Substitutions in a helical minibinder against a Synergistales ATPase

The starting design was a 92-residue minibinder that sat against an ATPase from Synergistales, or possibly a single domain of it, using helices 1, 3 and 4. All structures and binding outcomes described here were computed, and none was measured in an experiment.

Target sequence: MKNTEQERVLVAGREYFIDLWALCGFEPFLCEKPEDLYEAMRAGFDEDVALVLIEEQWYEGLPELLKRRIDVSAKPSWIVFPSLKPFRE

Starting binder sequence: MSRSRMMRLLIMVYERIKRFVDRFRDHFADNPKFQQLMRALEEAEKAMDESAKTLIAALRRLAALLGEFVDEGLETDPGFREFIRRLARALQ

A model of the two together, with the target as the first chain:
């Protein structure tokens, strides 16, 4: 059922990243790999998608053209969230 | 670009994360990673009075800490895993 504030927040990334944020109530975006994201961006997101939370590892692997489009996109807006398991310092 | 709309969306993200984190308070209040997580929530709340940029940065730090807390719990505590299963079922 629709609430009075029906702006969708999607999460995109690897399965572990998506599983965590789905537990927090964010909507998984069905996207097995970063290239599928390119197709979604070409097609355009539905008008009610306000925000996309993208896994940093996926974002960093995108072609520069796509990174630029994400960086300037207002609808949806994008936020890069950290990957859970870079076992690095 | 609408600043108040961006802030509303960011506050919504914060509130969903806080709601999830609050579910662990009764059992993990003394856990050091959980205490770190609670301080990151406080920082994000304070950032709401500053700017969207500051709040995004605070939310990113919060997200990293939440991931670490959950990953450690799933790895080391069978009770944590059962709790997560129950929470996942309730979301359906």
């Amino acid at each position: 059922m629709k609430n009075t504030e029906q702006e969708r927040v999607l999460v995109a990334g690897r399965e572990y990243f998506i599983d965590l944020w789905a537990l927090c109530g964010f909507e998984p975006f069905l996207c097995e790999k970063p290239e599928d994201l390119y197709e979604a961006m070409r097609a355009g997101f539905d008008e009610d998608v306000a925000l996309v939370l993208i896994e940093e590892q996926w974002y960093e692997g995108l072609p520069e053209l796509l990174k630029r489009r994400i960086d300037v996109s207002a609808k949806p807006s994008w936020i890069v969230f950290p990957s859970l398991k870079p076992f690095r310092e | 670009m609408s600043r108040s709309r961006m802030m509303r969306l960011l506050i919504m993200v914060y509130e969903r994360i806080k709601r999830f984190v609050d579910r662990f308070r009764d059992h993990f209040a003394d856990n050091p990673k959980f205490q770190q997580l609670m301080r990151a929530l406080e920082e994000a709340e304070k950032a709401m009075d500053e700017s969207a940029k500051t709040l995004i940065a605070a939310l990113r730090r919060l997200a990293a800490l939440l991931g670490e807390f959950v990953d450690e719990g799933l790895e080391t505590d069978p009770g944590f895993r059962e709790f997560i299963r129950r929470l996942a079922r309730a979301l359906q």

Binder helix 1 ran from the target's Glu7, which paired with binder Arg5, past target Phe26 to a short target helix bearing Leu20, Trp21, Leu23 and Cys24. Helix 3 covered the target's Ile79 to Pro82 and reached Leu20 and Trp21, while helix 4 rested against target Leu23. Each step made several binder substitutions together and was compared with the parent sequence, the best design up to that point.

Step 1. V13L, R60F, A63I and I84E were predicted to be severely damaging. The variant could not be placed reliably on the target. In the parent sequence, Val13 lay against target Phe26, Ala63 fitted among target Trp21, Phe81 and Pro82, and Ile84 met target Leu23. Arg60 formed a salt bridge with target Glu56 and a hydrogen bond to the backbone of target Val80. Crowding, lost polar bonds and a charge on a hydrophobic patch were all plausible causes.

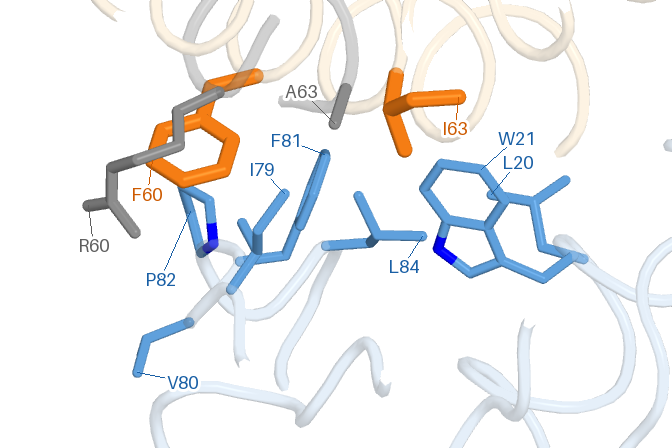
R60F and A63I near target Trp21, Val80, Phe81 and Pro82, with old side chains gray, new ones orange and target residues blue. Throughout, dashed lines are the polar contacts of just the one model drawn; a bond that most other predictions lack is treated as absent in the text.

Step 2. With A63P and A88M, the design was expected to be a weaker binder. Pro63 kept target Trp21 and Phe81, but both it and neighboring Ala64 lost target Pro82. On helix 4, Met88 reached target Asp19 and Leu23, where alanine had only grazed Leu23. Proline lacks the backbone NH that a helix needs, so distortion of helix 3 may have outweighed that added contact.

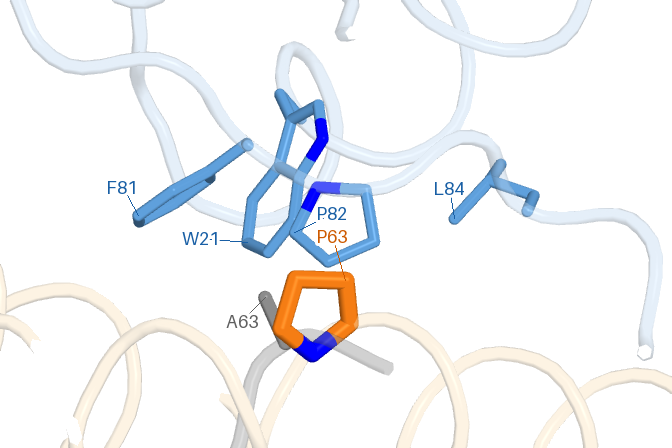
A63P beside target Trp21, Phe81 and Pro82.

Step 3. The pair R16D and L91T underperformed badly in silico. No dependable binding mode emerged. Arg16 on helix 1 had donated a hydrogen bond to the backbone of target Gly25 and lain along Phe26, roles that a short, acidic aspartate is ill suited to fill. Threonine also offered less hydrophobic surface than Leu91 had presented to target Leu23.

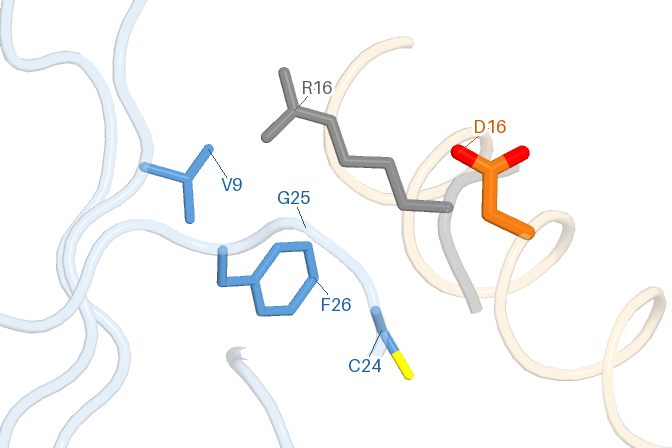
R16D near target Gly25 and Phe26.

Step 4. R16N, R60E, L74I and A88N gave a variant expected to be a much weaker binder. Its position on the target was uncertain. Asparagine probably lacked the reach of Arg16, and Glu60 would have put a negative charge where arginine had paired with target Glu56. Leu74 and Ala88 had made only marginal contacts, so the loss of the arginines was the likelier explanation.

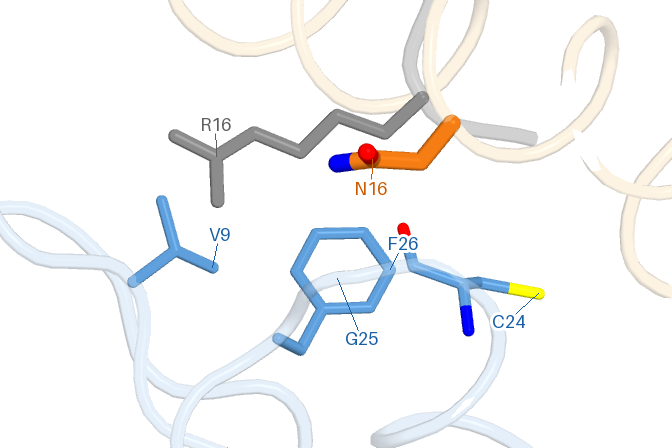
R16N with target Cys24, Gly25 and Phe26.

Step 5. Combining R8Y, L9F, R60P and D71A was predicted to be highly damaging. The modelled complex was too uncertain to interpret. Leu9 had fitted against target Glu7 and Ala50, where a ring might not fit, whereas Arg8 and Asp71 had contributed little. Proline at 60 removed the side chain's polar bonds and probably disturbed helix 3.

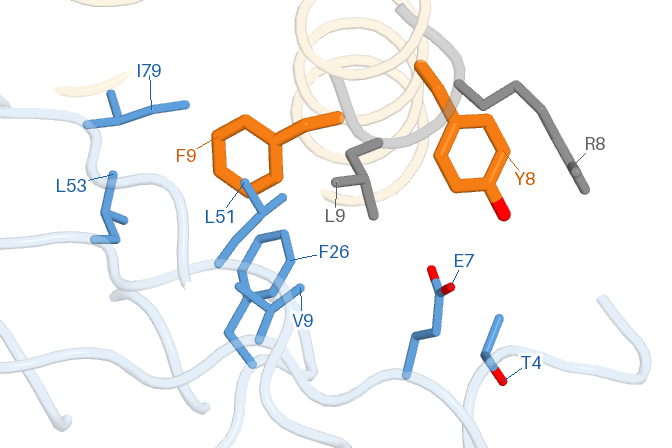
L9F and R8Y near target Glu7, Val9 and Phe26.

Step 6. The variant carrying R8I and R60L underperformed by a wide margin in silico. Position 8 stayed off the interface. Leu60 lay against target Phe81, Pro82 and Leu84, but could not bond to Glu56 or the Val80 backbone. The binder shifted, gaining some contacts along helix 1 while losing others, including Phe20 with target Cys24 and Ile56 with target Ile79. This suggested that a polar bond from position 60 helped hold the binder in register.

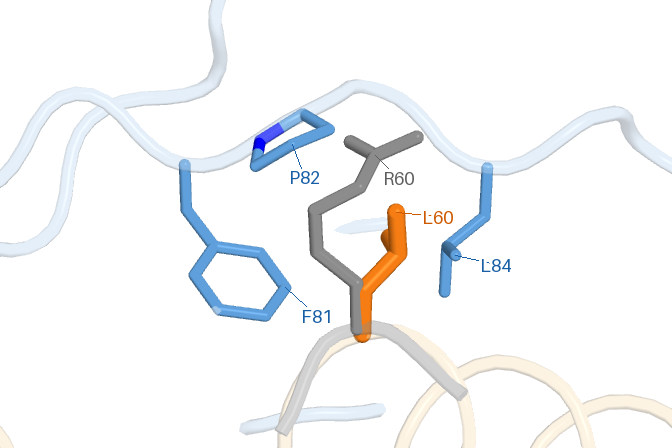
R60L beside target Phe81, Pro82 and Leu84, with the earlier binder superimposed on the new pose.

Step 7. M6L and M12I were predicted to be tolerated, with no clear gain, and were not retained. Leu6 brushed target Ser77 as methionine had, and Ile12 gave up a faint contact with target Val9. Binder Arg60 also lost touch with target Pro82. Both helix 1 positions lay at the rim, which probably explained their indifference to these hydrophobic exchanges.

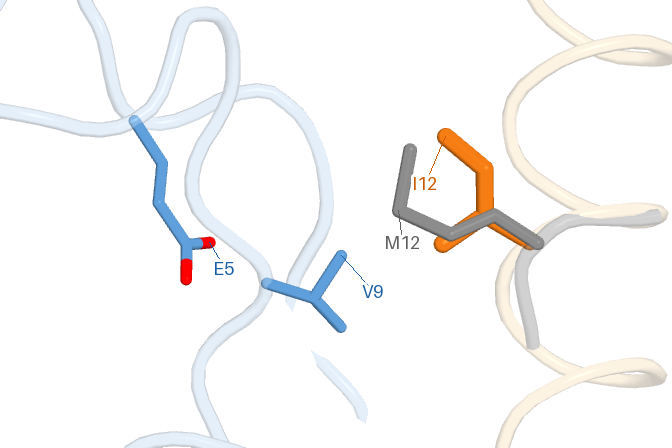
M12I near target Glu5 and Val9.

Step 8. After M12F and R16I, the design was expected to be a far weaker binder. It found no well-defined placement. Isoleucine could not reproduce the hydrogen bond from Arg16 to target Gly25, although a bulky Phe12 near target Val9 may also have interfered. Acidic, neutral polar and hydrophobic replacements of Arg16 had now all accompanied large losses, though never as lone changes.

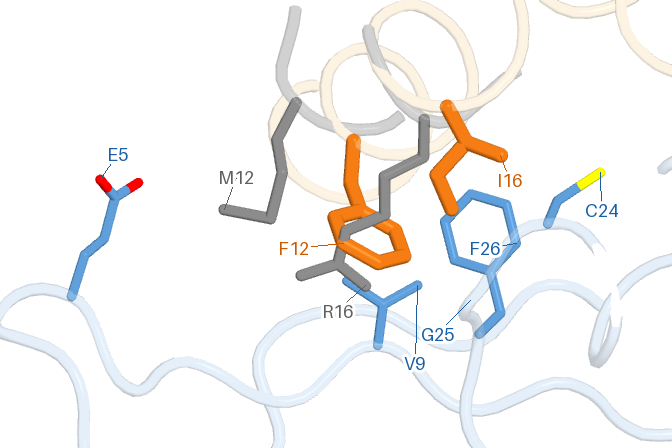
R16I and M12F near target Val9, Gly25 and Phe26, with the variant superimposed on the earlier pose.

Step 9. F83E and A88L were predicted to be advantageous, and the variant became the parent sequence. On helix 4, Leu88 reached target Asp19, Leu23 and Phe87, space that alanine had left largely empty. Binder Leu74 gained target Phe87 and binder Leu87 gained target Leu23, while Arg60 and Ala63 lost target Pro82. Position 83 stayed clear of the target. Fuller hydrophobic coverage around Leu23 was the likeliest benefit, though an indirect effect of Glu83 could not be excluded.

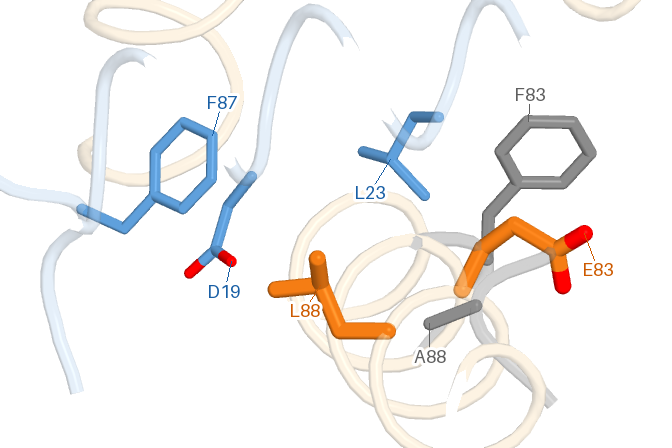
A88L and F83E, shown with target Asp19, Leu23 and Phe87 and the earlier binder superimposed on the new pose.

Step 10. Adding E15R, R60Q, E68D and D71V produced a design that outperformed the parent sequence in silico and replaced it. Gln60 gave up the salt bridge to target Glu56 but kept the hydrogen bond to Val80 and the contact with Phe81, so that bridge appeared dispensable. Further along helix 3, Asp68 formed a new salt bridge with target Lys85, and Val71 offered a nonpolar surface to target Phe87. Ala63 regained target Pro82, and Arg15 remained off the interface. No single substitution could be credited.

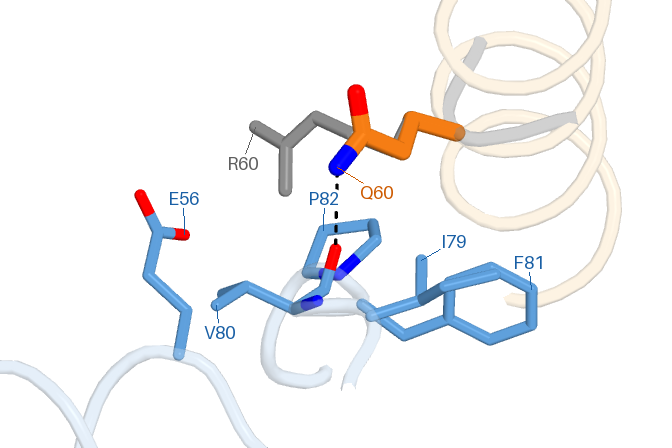
R60Q among target Glu56, Val80, Phe81 and Pro82.

Step 11. S2H, F20Y, R23E and S51T were predicted to be damaging. Tyr20 on helix 1 met target Leu23 and Cys24 as phenylalanine had, and the other altered positions made no lasting contact before or after. On helix 4, Ile84 lost target Leu23 and Leu88 lost target Asp19. The contacts at the substituted positions did not explain the decline.

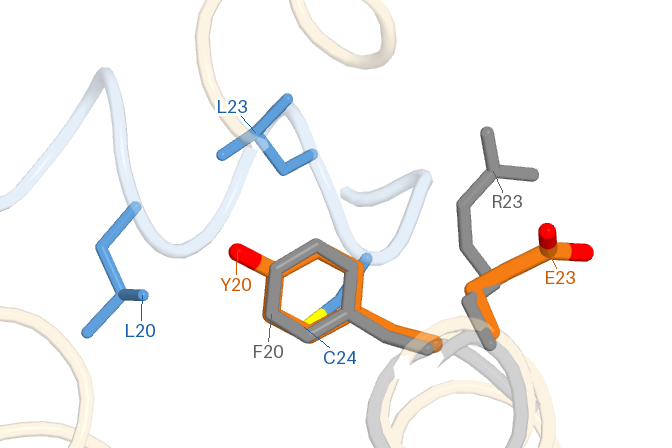
F20Y and R23E, shown with target Leu20, Leu23 and Cys24.

Step 12. With L59R, Q60R, A63I and E75R, all on helix 3, the variant was expected to be a much weaker binder. No credible complex was obtained. Arg59 put a charge where leucine had covered target Phe81, and Ile63 again added bulk beside target Trp21. Arg75 replaced a glutamate that touched target Phe87 and bonded to the backbone of Arg88. Arginine at 60 had been accommodated earlier and was the least likely cause.

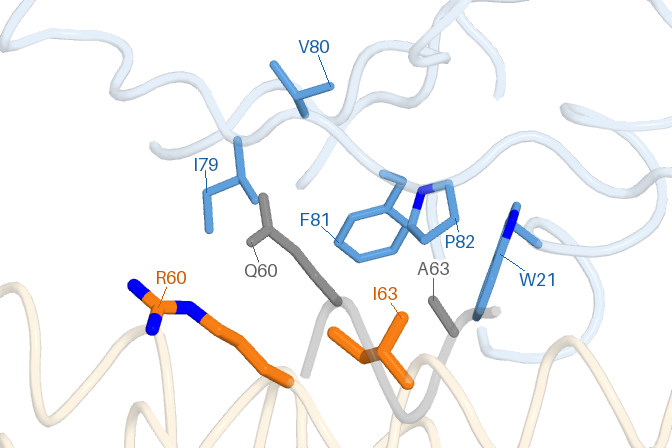
A63I and Q60R near target Trp21, Val80, Phe81 and Pro82.

Step 13. I17R, D68E, E75Y and L88F underperformed heavily in silico. The binding mode was left unresolved. Ile17 on helix 1 had rested against target Trp21, and burying a charge there would probably be costly. Phe88 may have been too bulky for the site by target Asp19 and Leu23. The other substitutions put at risk the bonds from Asp68 to target Lys85 and from Glu75 to target Arg88.

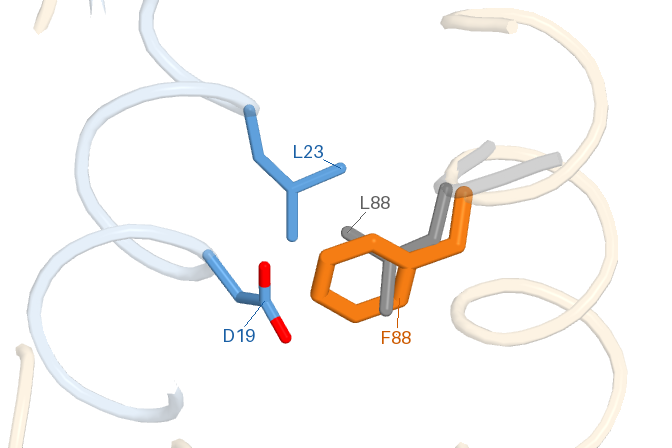
L88F beside target Asp19 and Leu23, with the variant superimposed on the earlier pose.

Step 14. The set S2H, A64G, G67I and E75Q was predicted to be tolerated but no better, leaving the parent sequence in place. Ile67 engaged target Leu20 and Leu84, which glycine had scarcely reached. Gly64, however, loosened the contact with target Pro82, and Gln75 lost target Phe87 and Arg88. His2 stayed away from the target. The gains and losses along helix 3 may have cancelled.

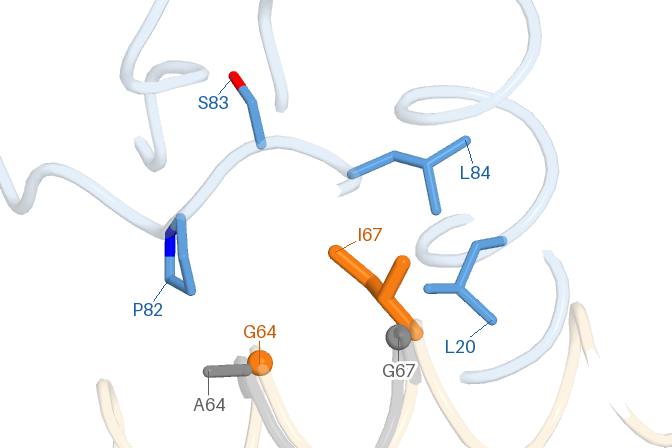
G67I and A64G near target Leu20, Pro82 and Leu84.

Step 15. M1H, F28M, R61E and L87R performed about as well in silico as the parent sequence, which was kept. His1 lost slight terminal contacts with target Ala50, Ala74 and Ser77, and positions 28 and 61 remained off the interface. Arg87 skimmed target Leu23 as leucine had, probably leaving its charge free to face solvent.

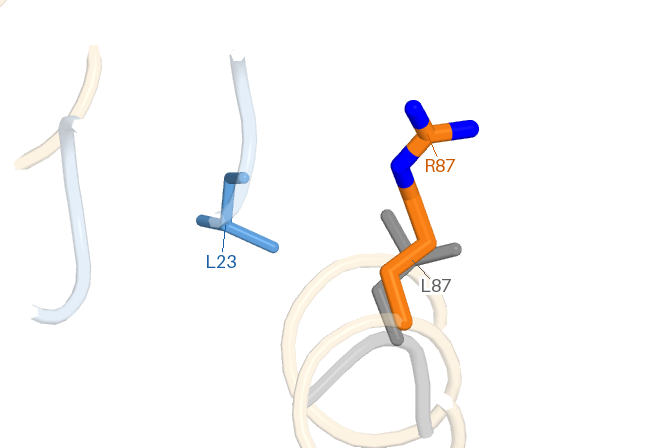
L87R next to target Leu23.

Step 16. R5E and F20Y were predicted to be tolerated, without an advantage, and were not adopted. Glu5 lost the salt bridge to target Glu7 but also removed a positive charge close to target Lys75, effects that may have offset each other. Tyr20 again preserved the contacts with target Leu23 and Cys24. With S2H also tolerated in step 14, R23E or S51T became the likelier source of the decline in step 11.

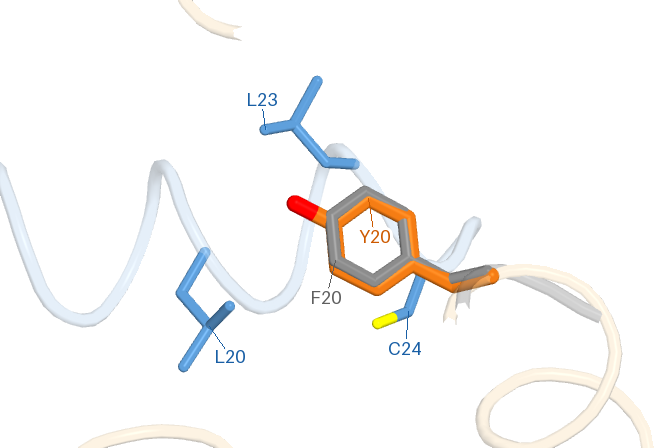
F20Y against target Leu20, Leu23 and Cys24.

Step 17. A64I, G67F, V71S and I84V yielded a design expected to be a weaker binder. Ile64 added target Leu84 to its contact with Pro82, and Phe67 spread across target Tyr16, Leu20, Leu84 and Lys85. Val84 kept target Leu23, but Ser71 lost target Phe87. Elsewhere, Gln60 gained target Pro82 as Ala63 lost it, Leu66 lost target Trp21, and Leu88 lost target Asp19. The larger side chains may have wedged helix 3 away from established contacts.

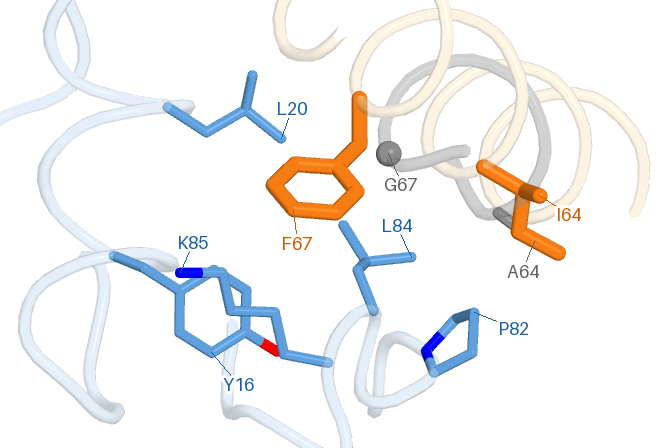
G67F and A64I among target Tyr16, Leu20, Pro82, Leu84 and Lys85.

The best design overall came from step 10 and carried E15R, R60Q, E68D, D71V, F83E and A88L. It was expected to be a stronger binder than the starting design, and its interface was modelled with confidence.

Final binder sequence: MSRSRMMRLLIMVYRRIKRFVDRFRDHFADNPKFQQLMRALEEAEKAMDESAKTLIAALQRLAALLGDFVVEGLETDPGFREEIRRLLRALQ

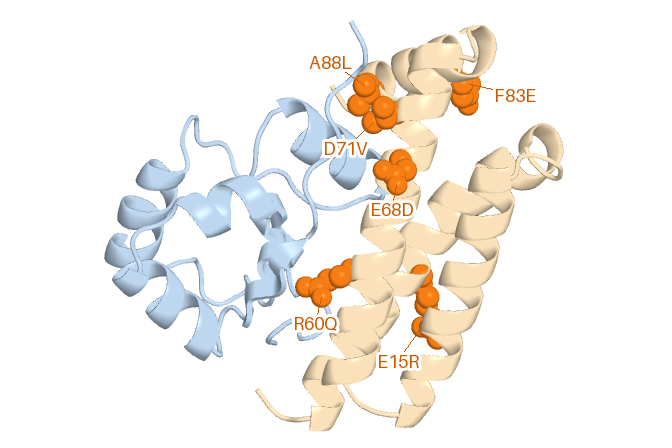
The final complex, with the target pale blue, the binder pale orange and side chains differing from the start as orange spheres.

The predictions favored a closely fitted hydrophobic face over the target's Leu20, Trp21, Leu23, Phe26 and Phe81. On the binder, this meant aliphatic residues at 9, 13, 17, 56, 59 and 66, an aromatic ring at 20 and a small alanine at 63. Ile84, Leu88 and Leu91 covered target Leu23. The favored designs also kept hydrogen bonds to the target backbone, from Arg16 to Gly25 and from glutamine or arginine at 60 to Val80. Asp68 facing target Lys85 and Val71 against target Phe87 extended the interface in the best design.

The predictions disfavored variants with charges on the hydrophobic face, proline in helix 3, a replacement for Arg16, a nonpolar or acidic residue at 60, or extra bulk at 63 or at 64 and 67 together. Rim positions such as 5, 6 and 87 appeared more permissive. Because substitutions were always made in groups, these preferences remained inferences from the combinations tried.